# Mutations in a minibinder against a Pectinidae death domain-containing protein

The target was a death domain-containing protein from Pectinidae.

Target sequence: MSRIARHIKAYSHVMFFMELDMDDTTISQIRYDNDMLDFRSQVTRILIRWQNNLKTGEQAALGLIVDAMKATSMDSTDMLSEITPLSFFEEARKVAELIDETEVPQRCLVESEVKEVAHLVGKMYVVFFIELDMTNEDIEEAEMNHHRHVLEMKESLFNGWLTREGDGANVVRVLMAFQECRQLNWKTLVDVLKKIPSV

Starting binder sequence: MSFLRINGIPFPPIPPHILRRLIKLIPLVDDPEIKKKIKELAKELKEIQKLYREGKYDKVEKRYKKLLKKIKEEFN

Computed backbone of the complex, before any changes:
Amino acid sequence: MSRIARHIKAYSHVMFFMELDMDDTTISQIRYDNDMLDFRSQVTRILIRWQNNLKTGEQAALGLIVDAMKATSMDSTDMLSEITPLSFFEEARKVAELIDETEVPQRCLVESEVKEVAHLVGKMYVVFFIELDMTNEDIEEAEMNHHRHVLEMKESLFNGWLTREGDGANVVRVLMAFQECRQLNWKTLVDVLKKIPSV
Amino acid sequence: MSFLRINGIPFPPIPPHILRRLIKLIPLVDDPEIKKKIKELAKELKEIQKLYREGKYDKVEKRYKKLLKKIKEEFN
Repeated sequence: MSRIARHIKAYSHVMFFMELDMDDTTISQIRYDNDMLDFRSQVTRILIRWQNNLKTGEQAALGLIVDAMKATSMDSTDMLSEITPLSFFEEARKVAELIDETEVPQRCLVESEVKEVAHLVGKMYVVFFIELDMTNEDIEEAEMNHHRHVLEMKESLFNGWLTREGDGANVVRVLMAFQECRQLNWKTLVDVLKKIPSV
Repeated sequence: MSFLRINGIPFPPIPPHILRRLIKLIPLVDDPEIKKKIKELAKELKEIQKLYREGKYDKVEKRYKKLLKKIKEEFN
């Protein structure tokens, strides 16, 4: 959903979601409740709400999204090309090349690094943690548990990710998630990750 | 600290991530033939991960190269 959200234009988003049978009030409420987030994160949460309502009477969500984009004069070609199996492998290869250039050792993230890395995650944290395969429900729970404490919320999510992933909590996945969010603090992230933690 | 690379992709962290993306994609797809192909791709990637965990790196490399060829033929 976060990848699809990138292709929804701000000036068309209300009509797009109404083509998906969402009412205007629901769209406005989700945006208002998430007004501190970027537009892509807001649209991601609207898409997740819509998808959750499809579970009864099941239809293929991608076809409905493509039709709604077409009905609102948005081209779905680039969106569709981004979410293919081939594009997943090509993206991974590009990130691996970038990691080689940075000379970051391929290793698991360790708990001692979480505070520094989590603080580098900007306002696009919903997209970032979804790219780490956290659920929107995980993110909403952390937001509730750490109300008004955004840095502690991000640390909590990162620690939950480490615990769930175990050996899969590789720094490459962190780099991929930062790349998707187009974070400006890339150099600082690379510098933190190049340090081999004390064993 | 060396890790296995196949066609520029580091193992093990990238194949599990790709597998999760494939699983999330399956329910979104309308076309049953495309859905079936994605399911087969995910199954093969799961087997490759199992071989990696067993230390069978020659088999991992062989099957992964076949997988990449199949993806280019079926999803180009």

All structures and binding effects described here were predicted by computation rather than measured.

## The helical face around target P85, F88 and F89

The first design combined G8W, L25M, D30E and F75L. In the starting binder, L25 in helix 1 packed against target I83, while in the loops G8 grazed target R93 and A96, D30 lay against A60, and F75 rested on P85. Together, the mutations severely compromised predicted affinity. The complex could not be modelled reliably, so no contact explained the loss, and the starting binder remained the parent sequence.

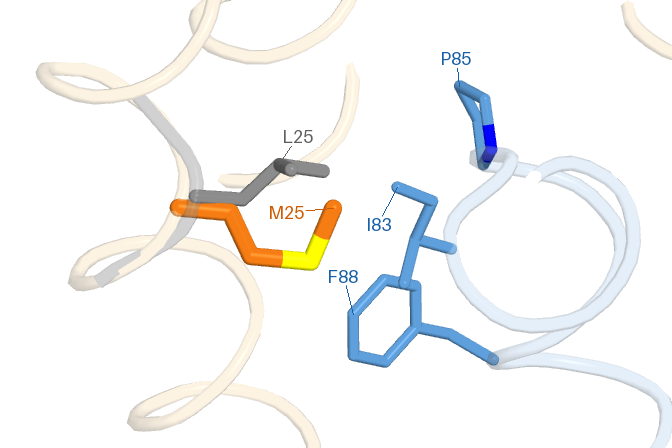
Binder mutation L25M, with the old side chain in gray, the new one in orange, and target I83, P85 and F88 in blue. Each close-up shows one of several predicted models, with close polar atoms joined by dashes; some don't hold up in repeat predictions, and the text doesn't count them.

The next design carried H17F and R21Q in helix 1 with Y64L and I71V in helix 3. Binder H17 had touched target M176, Y64 had touched F89, and I71 had touched L86 and F89. Binder R21 had lain against target F88 and formed salt bridges with E91 and E131, close to the like charge of R3. After these mutations, the binder showed a large gain in predicted affinity, and the design became the parent sequence.

Binder F17 kept the contact with target M176 and added E91, while Q21 retained only F88. Binder V71 added target P85, and L64 barely reached F89. A more hydrophobic ring at position 17 and relief of charge repulsion at position 21 may have helped, but neither mutation was tested alone.

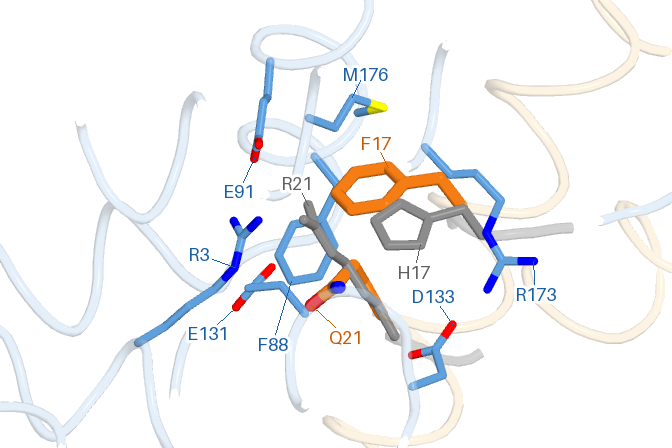
Binder mutations H17F and R21Q among target R3, F88, E91, E131 and M176.

I38S changed a helix 2 residue that only brushed target P85. It made predicted binding much weaker and was discarded. No dependable bound structure emerged, and so light a contact hardly explained the loss. The isoleucine may have supported the binder's own hydrophobic core, which a small polar serine would do poorly.

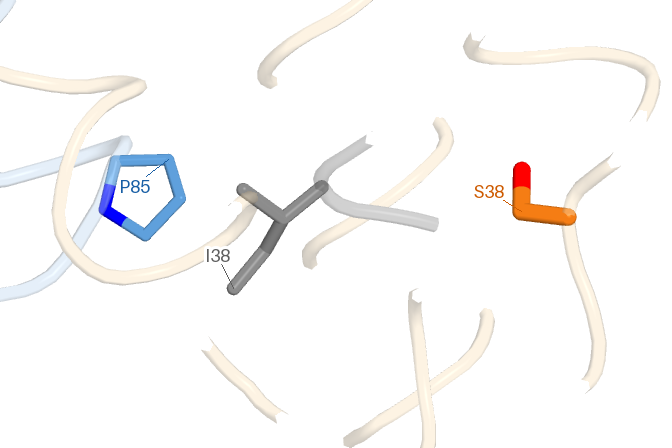
Binder mutation I38S, overlaid on the parent pose beside target P85.

I18M replaced a helix 1 isoleucine that sat against target F88 and F89. Computed affinity following this mutation turned out far lower, and I18 was kept. The variant had no well-defined placement on the target. Since methionine is also hydrophobic, the aromatic patch probably favored the compact, branched shape of isoleucine over a longer, flexible chain.

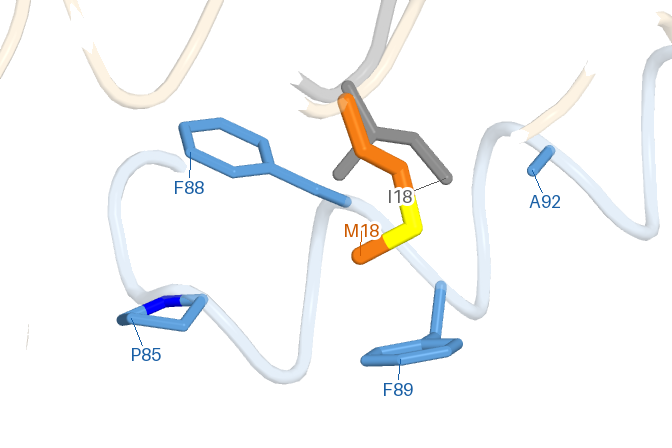
Binder mutation I18M near target P85, F88, F89 and A92.

## The edges near target L62, Q106 and D133

Another design combined F3L, L25A, D30V and L68R. Binder F3, in the N-terminal loop, had contacted target Q106, L25 had contacted I83, and L68 in helix 3 had contacted F89. Binder D30 had hydrogen-bonded to the backbone of target G63. Once these mutations were in the sequence, predicted affinity was much lower, and none was retained. The new contacts were uncertain. Shrinking hydrophobic side chains and placing a charge beside target F89 were both plausible causes.

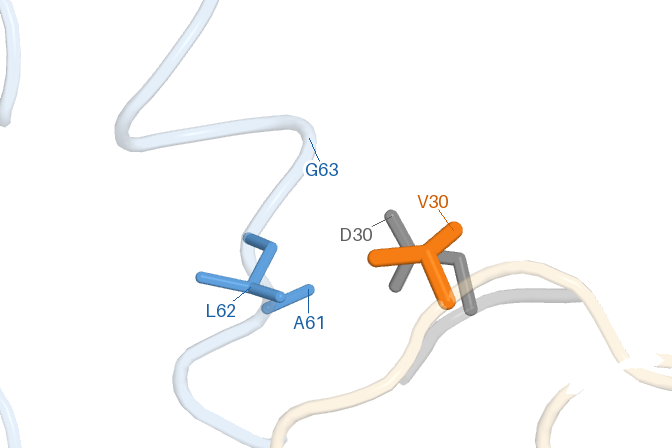
Binder mutation D30V, overlaid on the parent pose near target A61, L62 and G63.

L28E altered a helix 1 residue whose backbone hydrogen-bonded to that of target L62. The mutation sharply compromised modelled affinity and was dropped. No trustworthy binding arrangement was found. Glutamate can make the same backbone bond, so the cost presumably came from adding a charge or losing leucine packing that held this segment in place.

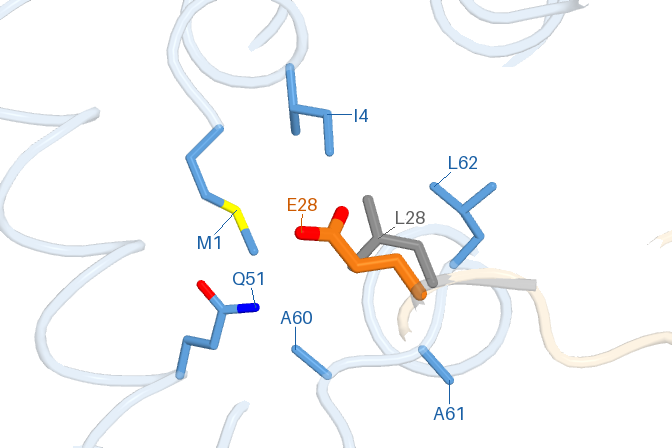
Binder mutation L28E, overlaid on the parent pose near target I4, Q51, A60 and L62.

K24L, D30E, L67P and K72E were then tested together. Binder K24 in helix 1 had formed a salt bridge with target D133 and a hydrogen bond to the I130 backbone, and binder D30 had bonded to the backbone of target G63. In helix 3, L67 had leaned on target F89 and K72 had grazed L86. After these mutations, the binder showed a large loss in predicted affinity relative to the parent sequence, which was kept. Its position on the target was unresolved. Proline may have disrupted helix 3, and leucine could not preserve the salt bridge, but the effects were inseparable.

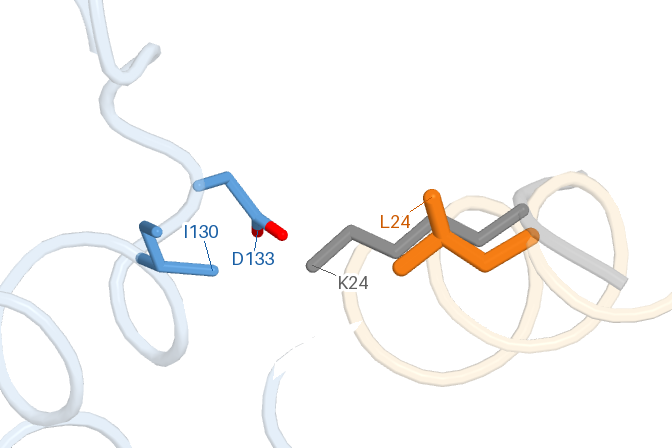
Binder mutation K24L, overlaid on the parent pose beside target I130 and D133.

## Target F88 and F89 and the binder's N-terminal loop

L64Y restored the starting residue at a helix 3 position where leucine only skimmed target F89. It made predicted binding stronger, and this design became the parent sequence. Y64 packed against target F89, probably because its larger aromatic side chain spanned a gap that leucine left. Elsewhere, binder M1 gained a backbone hydrogen bond with target Q106, F3 reached P105, and I18 reached A92. The earlier gain had therefore probably come despite Y64L.

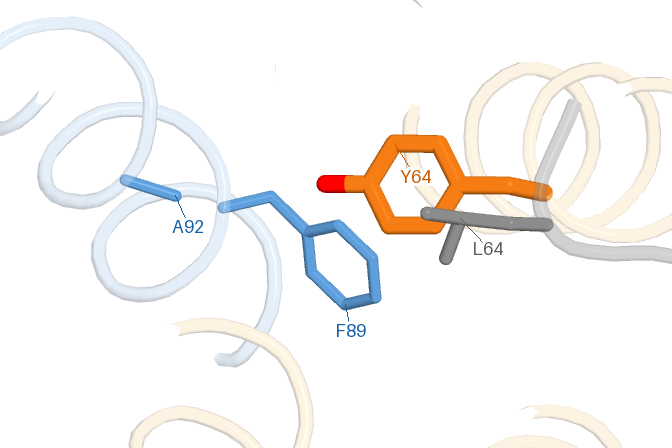
Binder mutation L64Y beside target F89 and A92.

The following design carried R5F and F11L in the N-terminal loop with I14V and Q21R in helix 1. Binder R5 had formed a salt bridge with target D100 and a hydrogen bond to the A96 backbone, whereas F11 had no stable partner. Binder I14 had contacted target A92 and V95, and Q21 had contacted F88. Predicted affinity following these mutations turned out lower, and they were not carried forward.

F5 made no lasting contact and V14 scarcely touched target A92, although L11 met target A96 and Q106. R21 kept target F88 and regained the E131 salt bridge, but again approached the positive R3. Binder M1 and F3 lost contacts around target Q106. A loosened loop, reduced packing and renewed repulsion could each have contributed.

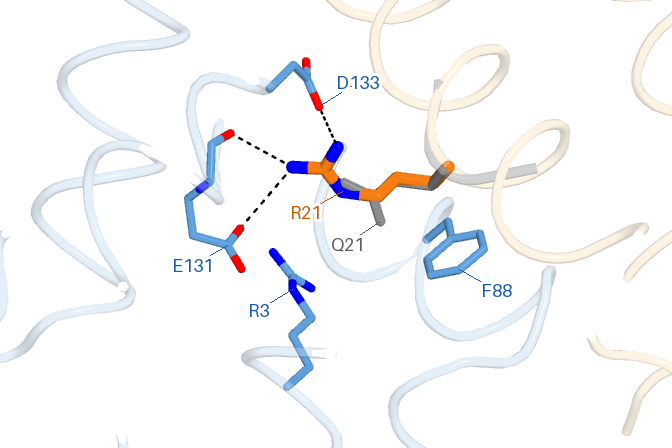
Binder mutation Q21R among target R3, F88, E131 and D133.

## Contacts at target D133, P85 and Q106

K24Y replaced the helix 1 lysine that formed a salt bridge with target D133. Once it was in the sequence, computed affinity was far lower, so K24 stayed. The tyrosine lay against D133 and hydrogen-bonded to it, but these neutral contacts apparently could not replace the charge pair.

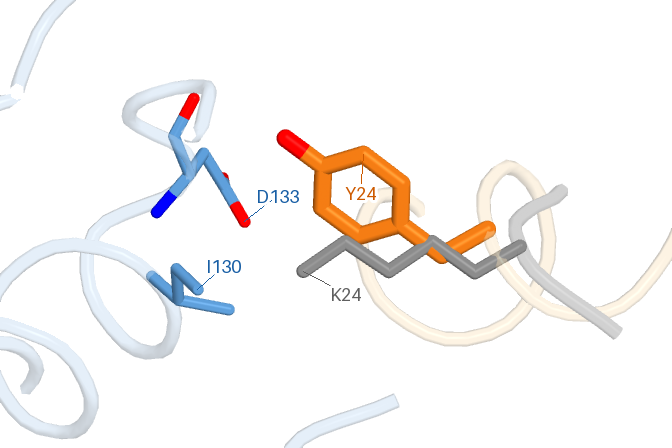
Binder mutation K24Y beside target I130 and D133.

F75L, previously part of a combination, was tested alone at the C-terminal loop position resting on target P85. The mutation compromised predicted affinity and was set aside. Leucine still touched P85, so the contacts did not explain the difference. An aromatic ring may simply have covered the proline better.

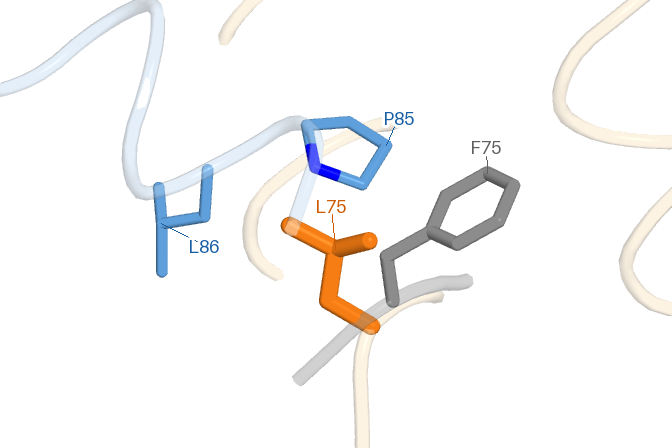
Binder mutation F75L near target P85 and L86.

A further design combined M1N, F3N, L67E and V71F. Binder M1 had packed against and hydrogen-bonded to target Q106, and F3 had nestled among target I99, P105, Q106 and V172. In helix 3, L67 had touched target F89, and V71 had touched P85, L86 and F89. After these mutations, the binder showed a steep loss in expected affinity, and the parent sequence stood. Modelling gave no convincing complex. Polar residues probably suited these largely hydrophobic sites poorly, and F71 may have been too bulky.

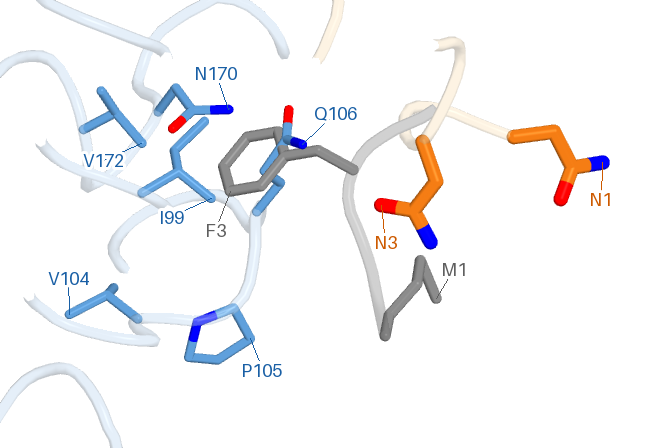
Binder mutations F3N and M1N near target I99, P105, Q106 and V172.

K24G removed the lysine side chain that paired with target D133. It made predicted binding much weaker and was rejected. G24 had no persistent target contact, and the binder shifted. Its I6 and F11 reached target Q106 and V172, respectively, while M1 lost its backbone bond and F3 left target I99 and P105. Glycine may have destabilized the helix, but the feature shared with K24Y was the missing salt bridge.

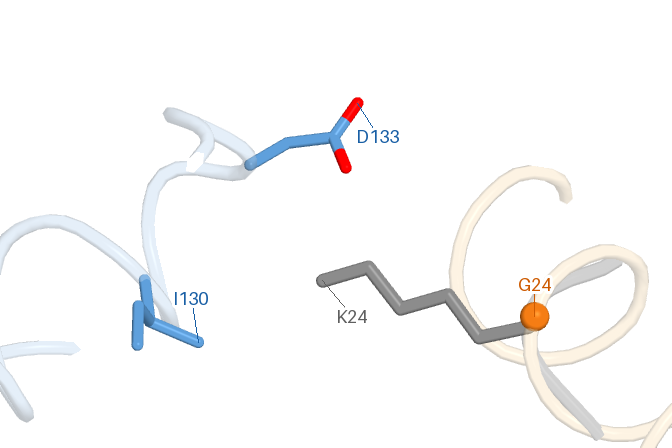
Binder mutation K24G beside target I130 and D133.

I9Y and F11R in the N-terminal loop were combined with R20H and K24R in helix 1. Binder I9 had contacted target A92, and F11 had lacked a regular partner. Binder R20 and K24 had both formed salt bridges with target D133, with R20 also near the like-charged target R173. Modelled affinity following these mutations turned out lower, and the parent sequence was retained.

Y9 made no stable contact, while R11 paired with target D100 and touched Q106. H20 only packed against target D133, and R24 bonded to the I130 backbone instead. Binder M1 and F3 again lost contacts. The new salt bridge apparently did not offset these losses, and a positive charge at position 24 did not guarantee pairing with D133.

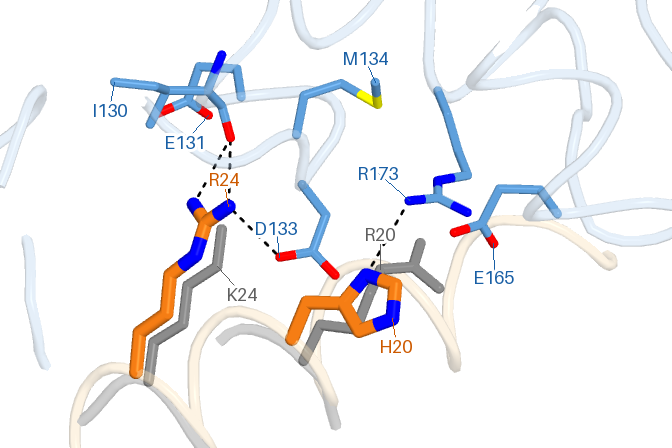
Binder mutations R20H and K24R among target I130, D133, E165 and R173.

Another design joined R20F and L25F in helix 1 to K35E and L45A in helix 2. Binder R20 had paired with target D133, L25 had rested on P85 and F88, K35 had paired with E58, and L45 had grazed F89. Once these mutations were in the sequence, predicted affinity was far lower, and none was adopted. The binding geometry remained uncertain. Lost salt bridges, repulsion from target E58 and altered hydrophobic packing were all possible causes.

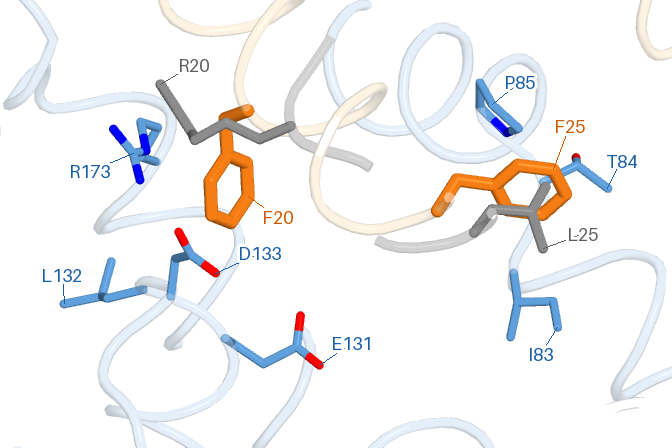
Binder mutations R20F and L25F near target I83, P85, D133 and R173.

## The interface as a whole

The best design was the one produced by L64Y. It differed from the start by H17F, R21Q and I71V, with much stronger predicted binding and a confidently modelled interface.

Final binder sequence: MSFLRINGIPFPPIPPFILRQLIKLIPLVDDPEIKKKIKELAKELKEIQKLYREGKYDKVEKRYKKLLKKVKEEFN

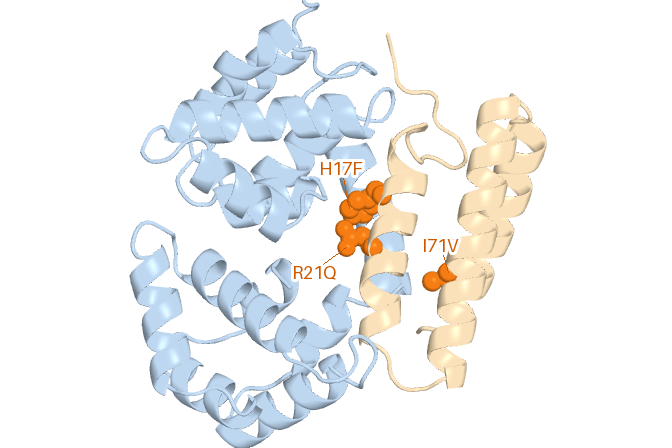
The final complex, with the target in pale blue, the binder in pale orange, and the side chains changed by H17F, R21Q and I71V as orange spheres.

The predictions favored a close-fitting hydrophobic face over target P85, F88 and F89, including binder I18, L22, L25, Y64, L67, L68, V71 and F75. Single mutations supported isoleucine at 18 and 38, leucine at 28, and aromatic rings at 64 and 75. F17, neutral Q21 and V71 were supported only as a group.

Around that face, the predictions favored lysine at binder position 24, paired with target D133. The best model also paired binder R20 with D133, R5 with D100 and K35 with E58, and held binder M1 and F3 against target Q106, although none of these residues was tested alone. The predictions disfavored neutral replacements for K24, leucine in place of Y64 or F75, methionine at 18, and polar or charged side chains at the hydrophobic positions tested.